Interviewer: How does a nanobody grip a patch of strands and loops where charged side chains, which favor water, lie beside aromatic rings, which favor burial? That is the problem on this RluA family pseudouridine synthase from Thermodesulfobacteriota.

The target sequence: MKGSIILPEILYEDKHILVINKPPGLIIQGAKKDKESLLTILKNFIKKRDNKAGNVFLGIVHRLDKKVSGALVFAKRSKSAKRLFESFQKKEIIKLYLAVVEGVLKGEGIWEDYLLWDSKKRKTVVLKEASKNTKKAITFYFTLYNFKNRTFVLLFPITGRKHQLRAVLFKRGYPIIGDIKYGSKKRILNGKAILLHSLYLSFPHPINKEKLEFWAKVPDYFFFNVKHKEKILRLLKNVHKYLNRIKYEENKNFK

The starting nanobody: EVQLVESGGGLVQPGRSLTLSCAASGFTLGGYLMGWYRQAPGKQRELVAAIHGYQKNYADSVKGRFTISRDNAKNSIYLQMNSLRPEDTALYYCARMRQLLFGYEVEVWGQGTQVTVSS

Computed backbone of the complex, before any changes:
Amino acid sequence: MKGSIILPEILYEDKHILVINKPPGLIIQGAKKDKESLLTILKNFIKKRDNKAGNVFLGIVHRLDKKVSGALVFAKRSKSAKRLFESFQKKEIIKLYLAVVEGVLKGEGIWEDYLLWDSKKRKTVVLKEASKNTKKAITFYFTLYNFKNRTFVLLFPITGRKHQLRAVLFKRGYPIIGDIKYGSKKRILNGKAILLHSLYLSFPHPINKEKLEFWAKVPDYFFFNVKHKEKILRLLKNVHKYLNRIKYEENKNFK
Amino acid sequence: EVQLVESGGGLVQPGRSLTLSCAASGFTLGGYLMGWYRQAPGKQRELVAAIHGYQKNYADSVKGRFTISRDNAKNSIYLQMNSLRPEDTALYYCARMRQLLFGYEVEVWGQGTQVTVSS
């Protein structure tokens, strides 16, 4: 094994895309510590494995925060990157997160918020009303179970705003465990992680358009109880129905 | 209609090699999650090997001896079985599968091909 760098679990790879289970504590791309970034690790792996003389292309089409774990897709070709990005814009992507939050959150529903990025504090502020420079955020949530004043919750962000899930949960008094910036009282893995995991990622393949689905194994430090897996499957079916309704209404408004 | 047709089974002596083939029809093999299962007499079916895009996984009992591969031009997957043992005797099935959070779901089974390893 080479040094202290461990290659992330690869969930799928072909000529056009690479899907991984991102570990916590890695930035995707960075100006100062780019040698330690996920992108650099993956590019070096592909270059060495494939014995490539030149630079390796990996396109970023969506991001996970440094301390967040789970499913993440990269494009291996520029055209695939464009097509995947278009799929994100057309809401053809399903991203389902598992979070463990402080407190007892109950029920299910849809949260609508207006988010403002504070670049000085590098933090997202949640506002109840639109104002200049805010961006609307829509989050579906579904409680799985409670345990010892903690809640396991599934989250489907319909929008993908910076720190969206972290900010909206904090605003409502349910900080994600480990997320000190957003109100948590506990550190996880010496500050490398928060209990937010990209659990499920589904998207059309950028070339052949077939629907792909990926489940990222929940890290052991979540202590997730697998008896609740059937609730996850029911929620996923409801999420599909909700997205189909949104697409139908958008098409009706333009036609 | 989606179909999987296995071939290449037979009777072989211990220590010999055998290659199983699985031809897919009704869909383009591409990056689908595909696998080989086997069922020995009196036992449950068990996953032997799986391939998903470039990723390959093997049961511990066959690691280093069996190799799964895919040929998209022939819309087929293969199982190269080396150093065969009597305990490899089983009915071998090709399968198209889905990954779940906690294991796999088989979407399509093949008919099966018998492999018998004996003196």
């Amino acid at each position: 094994m080479k040094g202290s760098i461990i290659l992330p679990e690869i969930l799928y790879e072909d000529k056009h895309i690479l899907v991984i289970n991102k570990p916590p504590g890695l930035i995707i791309q960075g100006a100062k510590k780019d040698k330690e970034s996920l992108l650099t690790i993956l590019k070096n792996f592909i270059k060495k494995r494939d014995n490539k003389a030149g630079n390796v292309f990996l396109g970023i089409v969506h991001r996970l925060d440094k301390k967040v774990s789970g499913a993440l897709v990269f494009a291996k070709r520029s055209k695939s990157a464009k097509r995947l990005f278009e799929s994100f814009q057309k809401k053809e992507i399903i991203k389902l997160y598992l979070a463990v939050v402080e407190g007892v959150l109950k029920g299910e529903g849809i949260w609508e918020d207006y988010l403002l990025w504070d670049s000085k504090k590098r933090k997202t502020v949640v506002l109840k009303e639109a104002s200049k420079n805010t961006k609307k955020a829509i989050t579906f949530y579904f409680t799985l179970y409670n345990f010892k004043n903690r809640t396991f919750v599934l989250l489907f962000p319909i929008t993908g705003r910076k720190h969206q899930l972290r900010a909206v949960l904090f605003k409502r008094g349910y900080p994600i465990i480990g997320d000190i910036k957003y109100g948590s009282k506990k550190r996880i893995l010496n500050g490398k992680a928060i209990l937010l995991h990209s659990l499920y990622l589904s998207f059309p393949h950028p070339i052949n358009k077939e629907k792909l689905e990926f489940w990222a194994k929940v890290p052991d430090y979540f202590f997730f109880n697998v008896k609740h897996k059937e609730k996850i499957l029911r929620l996923l079916k409801n999420v599909h129905k909700y997205l189909n309704r949104i697409k139908y209404e958008e098409n009706k408004n333009f036609k | 209609e989606v179909q999987l047709v296995e071939s290449g089974g037979g009777l072989v002596q211990p220590g010999r090699s055998l290659t199983l083939s699985c031809a897919a029809s009704g869909f383009t093999l591409g990056g689908y999650l595909m696998g080989w299962y086997r069922q020995a007499p009196g036992k449950q079916r068990e996953l032997v090997a799986a391939i998903h895009g470039y990723q390959k996984n093997y049961a511990d009992s066959v690691k280093g001896r069996f190799t799964i591969s895919r040929d998209n031009a022939k819309n087929s997957i293969y199982l190269q079985m080396n150093s065969l043992r009597p305990e490899d005797t089983a009915l071998y099935y090709c399968a198209r599968m889905r990954q779940l959070l906690f294991g796999y779901e088989v979407e399509v089974w093949g008919q099966g091909t018998q492999v018998t390893v004996s003196s």

Designer: All structures and binding outcomes here are computational estimates, and none has been measured. Numbering runs sequentially along each chain, without an antibody scheme. Each step compares one substitution with the reference, the best design so far.

Interviewer: In the binder's CDR2 loop, Tyr54 lies against the target's Glu13 and Asp14 and hydrogen-bonds to the backbones of Glu13 and Lys15. Would tyrosine 54 to asparagine change binding?

Designer: Yes, predicted binding is far weaker, with no reliable pose. Asparagine is probably too small to cover the same surface.

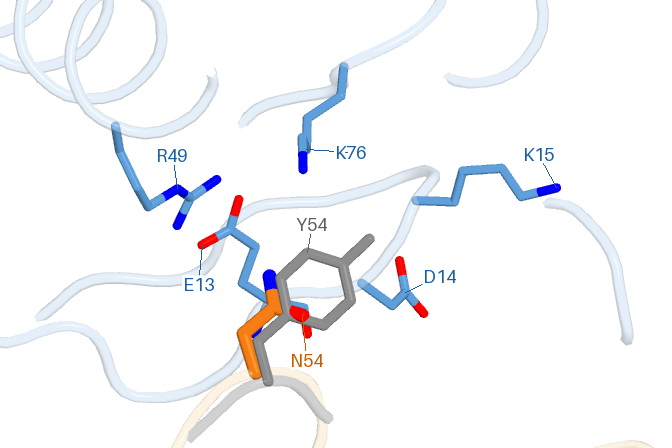
Tyrosine 54 to asparagine, overlaid on the reference pose near target Glu13, Asp14 and Lys15, with the old side chain gray, the new orange and the target blue. In every panel, a dashed line is a polar contact in that particular model; only those that persist from model to model count as bonds in the text.

Interviewer: Arg98, in CDR3, forms a salt bridge with the target's Glu213. Is arginine 98 to asparagine predicted to strengthen or weaken binding?

Designer: To weaken it greatly. The binder's placement becomes uncertain, plausibly because a short, neutral amide cannot replace that charge pair.

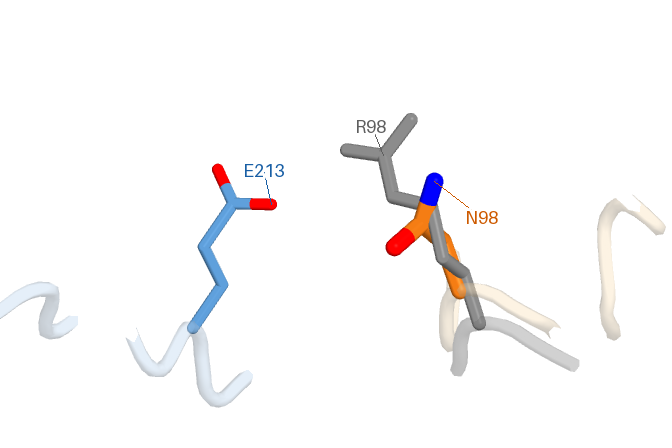
Arginine 98 to asparagine, beside target Glu213.

Interviewer: Its neighbor Gln99 hydrogen-bonds to the target's backbone at Trp215. Would glutamine 99 to proline be a step backward?

Designer: No, a predicted step forward, and it becomes the reference. Proline bonds to Trp215 through its own backbone, although the binder's Phe102 loses contact with the target's Phe224. The ring may hold CDR3 in a shape suited to binding.

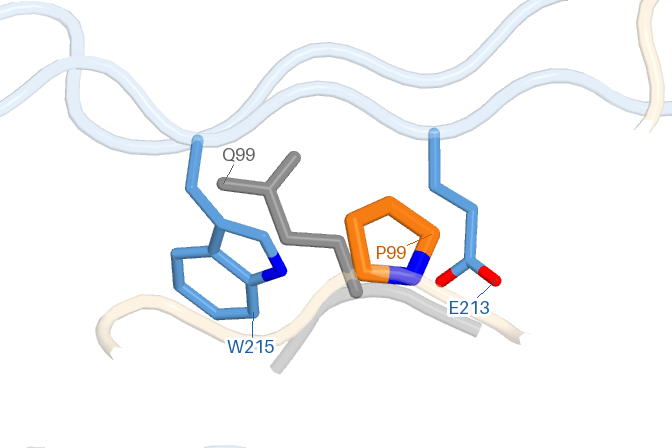
Glutamine 99 to proline, overlaid on the new pose near target Glu213 and Trp215.

Interviewer: True or false: arginine 98 to tyrosine, replacing the partner of the target's Glu213, loosens binding.

Designer: True, modelled binding falls sharply and no convincing pose emerges. With both small and large neutral replacements losing, the positive charge probably matters.

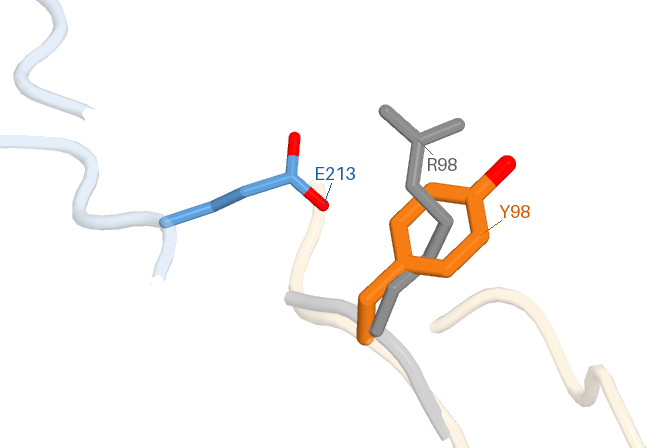
Arginine 98 to tyrosine, overlaid on the reference pose near target Glu213.

Interviewer: Gly53 in CDR2 only grazes the target's Tyr12 and Glu13. Would glycine 53 to leucine make the binder hold on any differently?

Designer: Yes, far more weakly in the prediction, which leaves the pose unresolved. There may be no room for leucine, or the loop may need backbone angles that favor glycine.

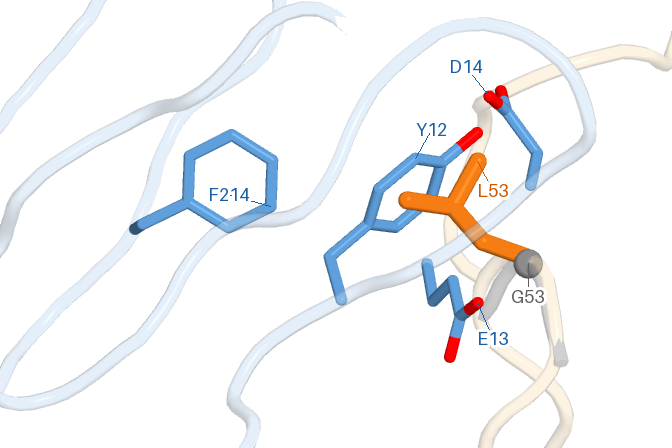
Glycine 53 to leucine, overlaid on the reference pose near target Tyr12, Glu13 and Phe214.

Interviewer: Next door, His52 rests against the target's Tyr12 and Phe214. Is histidine 52 to lysine expected to strengthen or weaken binding?

Designer: To weaken it severely, with no trustworthy arrangement of the complex. A flexible, charged chain is probably a poor stand-in for a flat ring against two aromatics.

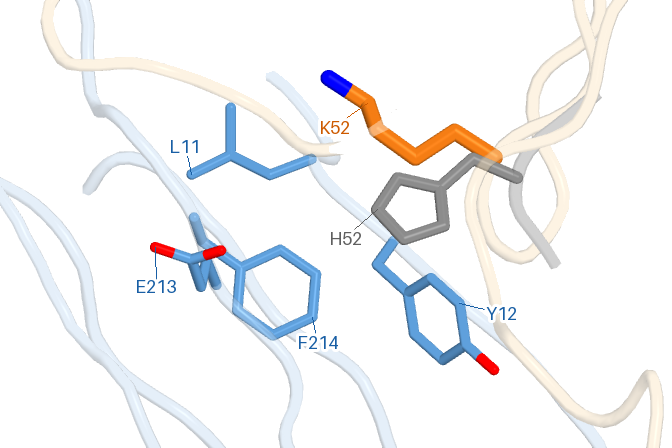
Histidine 52 to lysine, overlaid on the reference pose near target Tyr12 and Phe214.

Interviewer: Would histidine 52 to isoleucine, facing those same target rings, be a step backward?

Designer: Yes, predicted binding worsens greatly, again without a dependable pose. Hydrophobicity alone seems insufficient, which points to histidine's shape or its polar nitrogens.

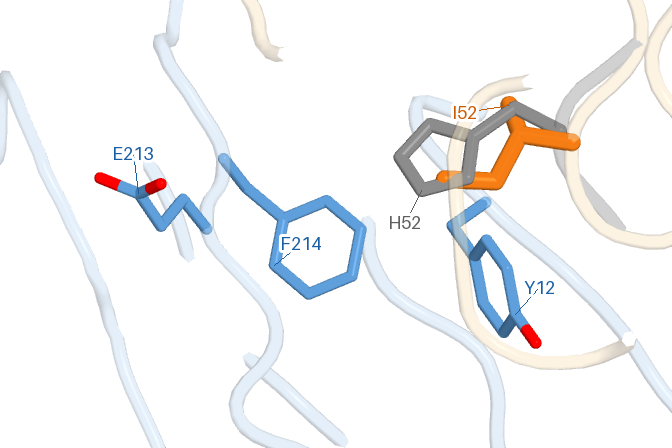
Histidine 52 to isoleucine, overlaid on the reference pose near target Tyr12 and Phe214.

Interviewer: Thr28 in CDR1 just brushes the target's Glu210. True or false: threonine 28 to tyrosine makes binding less tight.

Designer: True, by a wide computed margin, and the binder cannot be placed with confidence. So faint a contact doesn't explain the loss, though the bulky ring might disturb the loop.

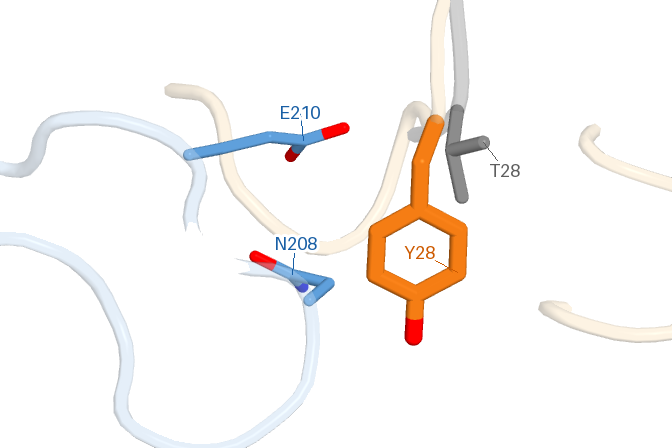
Threonine 28 to tyrosine, overlaid on the reference pose near target Asn208 and Glu210.

Interviewer: Phe102 in CDR3 now lacks any consistent contact with the target. Is phenylalanine 102 to glutamate predicted to strengthen or weaken binding?

Designer: To strengthen it, so Glu102 joins Pro99 in the reference. It touches the target's Val226 and forms a salt bridge with Lys229. The binder's Leu100 also gains contact with target Leu233, while its Leu101 leaves target Leu199. Trading an idle hydrophobic ring for a complementary charge may be what helps.

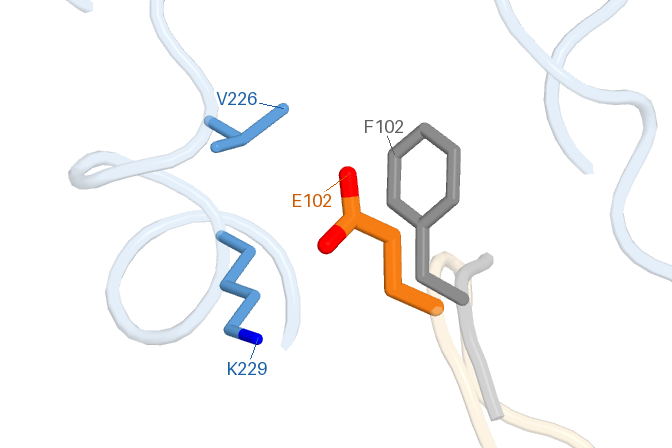
Phenylalanine 102 to glutamate, overlaid on the new pose near target Val226 and Lys229.

Interviewer: The binder's Pro99 now leans on the target's Glu213 as well as bonding to Trp215. Would proline 99 to valine be a setback?

Designer: Yes, a large predicted one. Valine keeps the backbone hydrogen bond but loses the Glu213 packing, and binder Leu100 parts from target Leu233. That fits the idea that proline's rigidity organizes the loop.

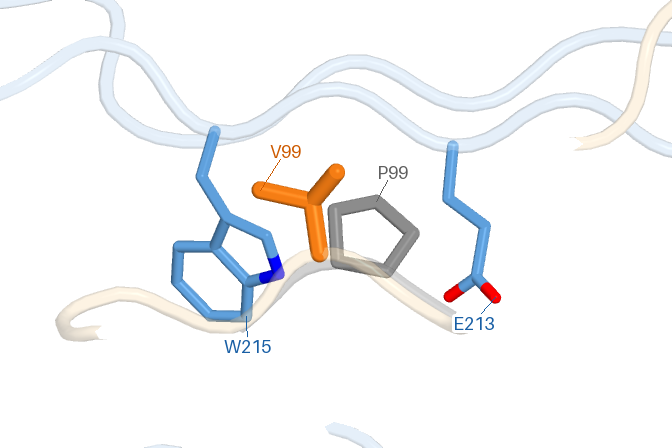
Proline 99 to valine, beside target Glu213 and Trp215.

Interviewer: Tyr32 in CDR1 sits against the target's Glu210. True or false: tyrosine 32 to aspartate binds less tightly than the reference.

Designer: False; predicted binding is roughly equal, and the reference keeps tyrosine. Aspartate puts a negative charge near Glu210, so the contacts don't explain the tolerance. Perhaps water screens the repulsion.

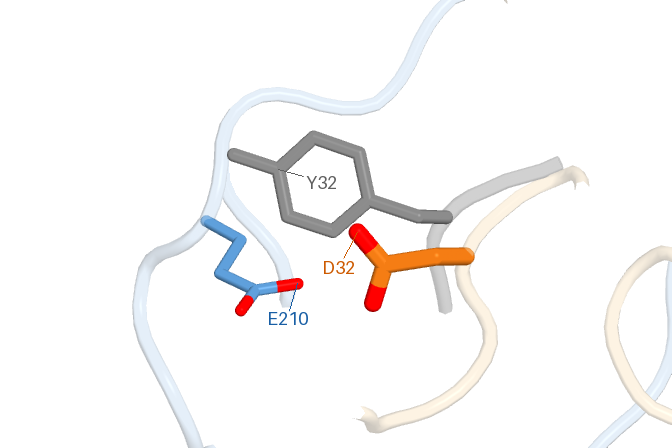
Tyrosine 32 to aspartate, beside target Glu210.

Interviewer: The adjacent Gly31 scarcely reaches the target's Tyr12 and Leu212. Would glycine 31 to serine alter binding?

Designer: Yes, it is modelled as stronger, and serine enters the reference. It packs against Tyr12, hydrogen-bonds to the target's Asn208 and Glu210, and adds a bond from its backbone to Glu210. A small hydroxyl seems well matched to this polar loop.

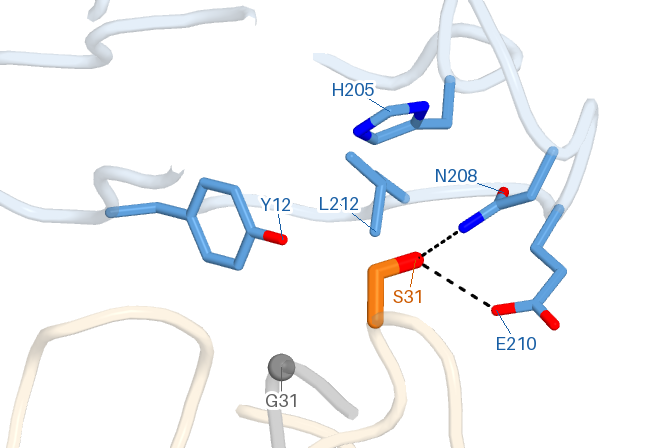
Glycine 31 to serine, among target Tyr12, Asn208, Glu210 and Leu212.

Interviewer: Back in CDR2, Tyr54 still spans the target's Glu13, Asp14 and Lys15. Is tyrosine 54 to tryptophan predicted to strengthen or weaken binding?

Designer: To weaken it. Tryptophan contacts all three and keeps the backbone pairing with Glu13, but loses the hydrogen bond to Lys15. Taken with asparagine, this suggests the position needs both tyrosine's ring and its hydroxyl.

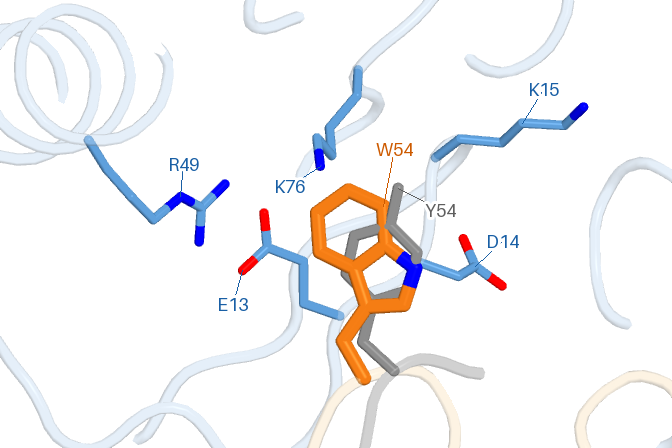
Tyrosine 54 to tryptophan, beside target Glu13, Asp14 and Lys15.

Interviewer: Would serine 31 to leucine, where the binder bonds to the target's Asn208 and Glu210, be a step backward?

Designer: Yes, computed binding worsens. Leucine lies against the target's His205, Asn208 and Glu210, but the hydrogen bonds and Tyr12 contact disappear. Nonpolar bulk apparently cannot make up for them.

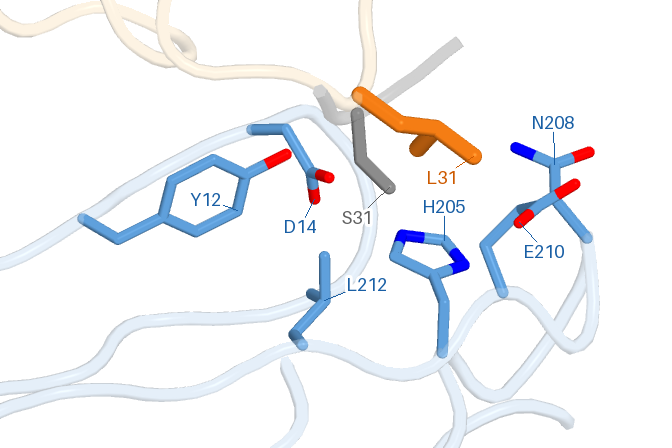
Serine 31 to leucine, among target Tyr12, His205, Asn208 and Glu210.

Interviewer: In the current reference, CDR3's Leu100 only skims the target's Trp215. True or false: leucine 100 to aspartate loosens binding.

Designer: True, and greatly, in the prediction. Yet aspartate forms a salt bridge with the target's Lys229, which the binder's Leu101 now also touches. These gains don't explain the loss; possibly a second acid near the binder's Glu102 distorts the loop.

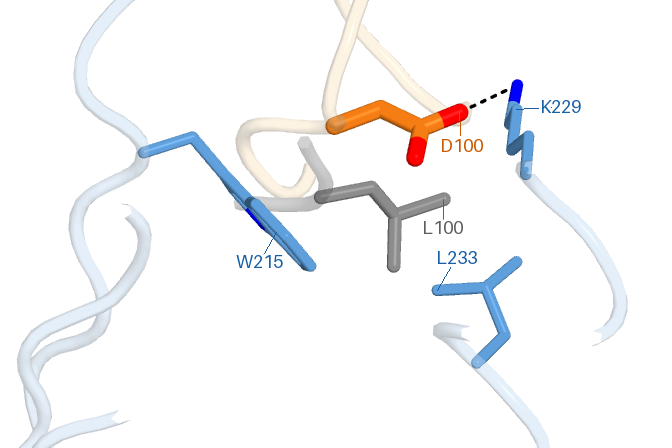
Leucine 100 to aspartate, near target Trp215, Lys229 and Leu233.

Interviewer: Gln55 in CDR2 lies along the target's Ile10 and Tyr12. Would glutamine 55 to valine leave binding any different?

Designer: No, predicted binding is essentially unchanged, and glutamine stays. Valine touches the same two residues, so the amide seems dispensable.

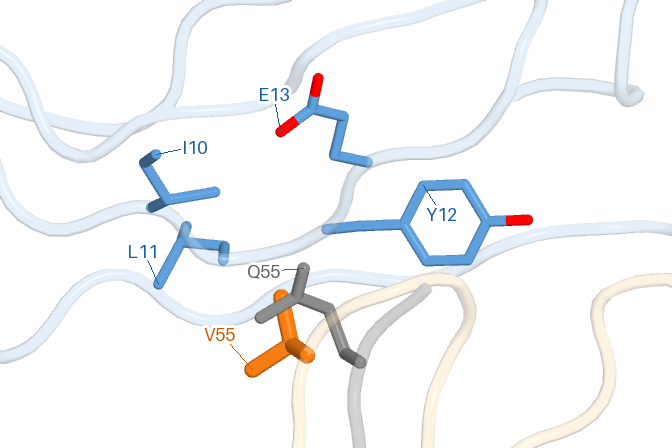
Glutamine 55 to valine, beside target Ile10 and Tyr12.

Interviewer: Which design comes out best overall?

Designer: The one combining glycine 31 to serine, glutamine 99 to proline and phenylalanine 102 to glutamate. It is predicted to bind far better than the start, with a confidently modelled interface.

Its sequence: EVQLVESGGGLVQPGRSLTLSCAASGFTLGSYLMGWYRQAPGKQRELVAAIHGYQKNYADSVKGRFTISRDNAKNSIYLQMNSLRPEDTALYYCARMRPLLEGYEVEVWGQGTQVTVSS

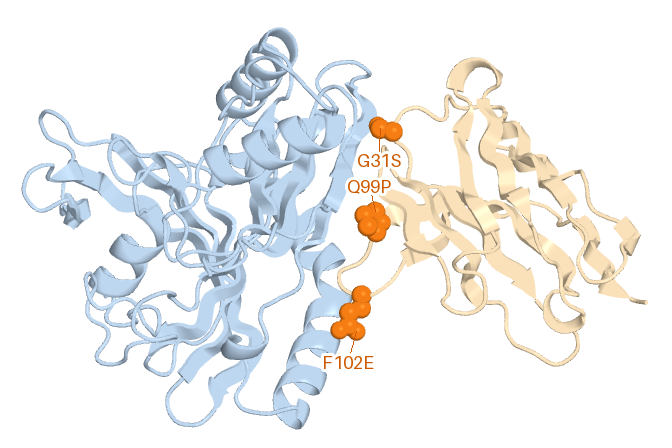
The final complex, with the target pale blue, the binder pale orange and the substituted side chains as orange spheres.

Interviewer: What does this target want from a binder?

Designer: In CDR2, the predictions favor histidine at 52 against the target's Tyr12 and Phe214, glycine at 53, and tyrosine at 54 bonding to the target's backbone. In CDR3, they favor arginine at 98 opposite the target's Glu213 and proline at 99 against Trp215, which the binder's Leu101 also contacts. In CDR1, they favor a small hydrogen-bonding side chain at 31, facing the target's Asn208 and Glu210.

Glutamate is preferred to phenylalanine at 102, although its salt bridge is not among the final model's contacts, so the reason remains uncertain. Positions 32 and 55 each tolerate the one alternative tried.

The predictions argue against neutralizing 98, replacing the rings at 52, 54 or 99, adding large side chains at 28, 31 or 53, and putting aspartate at 100. A residue that hardly meets the target can still matter, and a new salt bridge does not guarantee better predicted binding.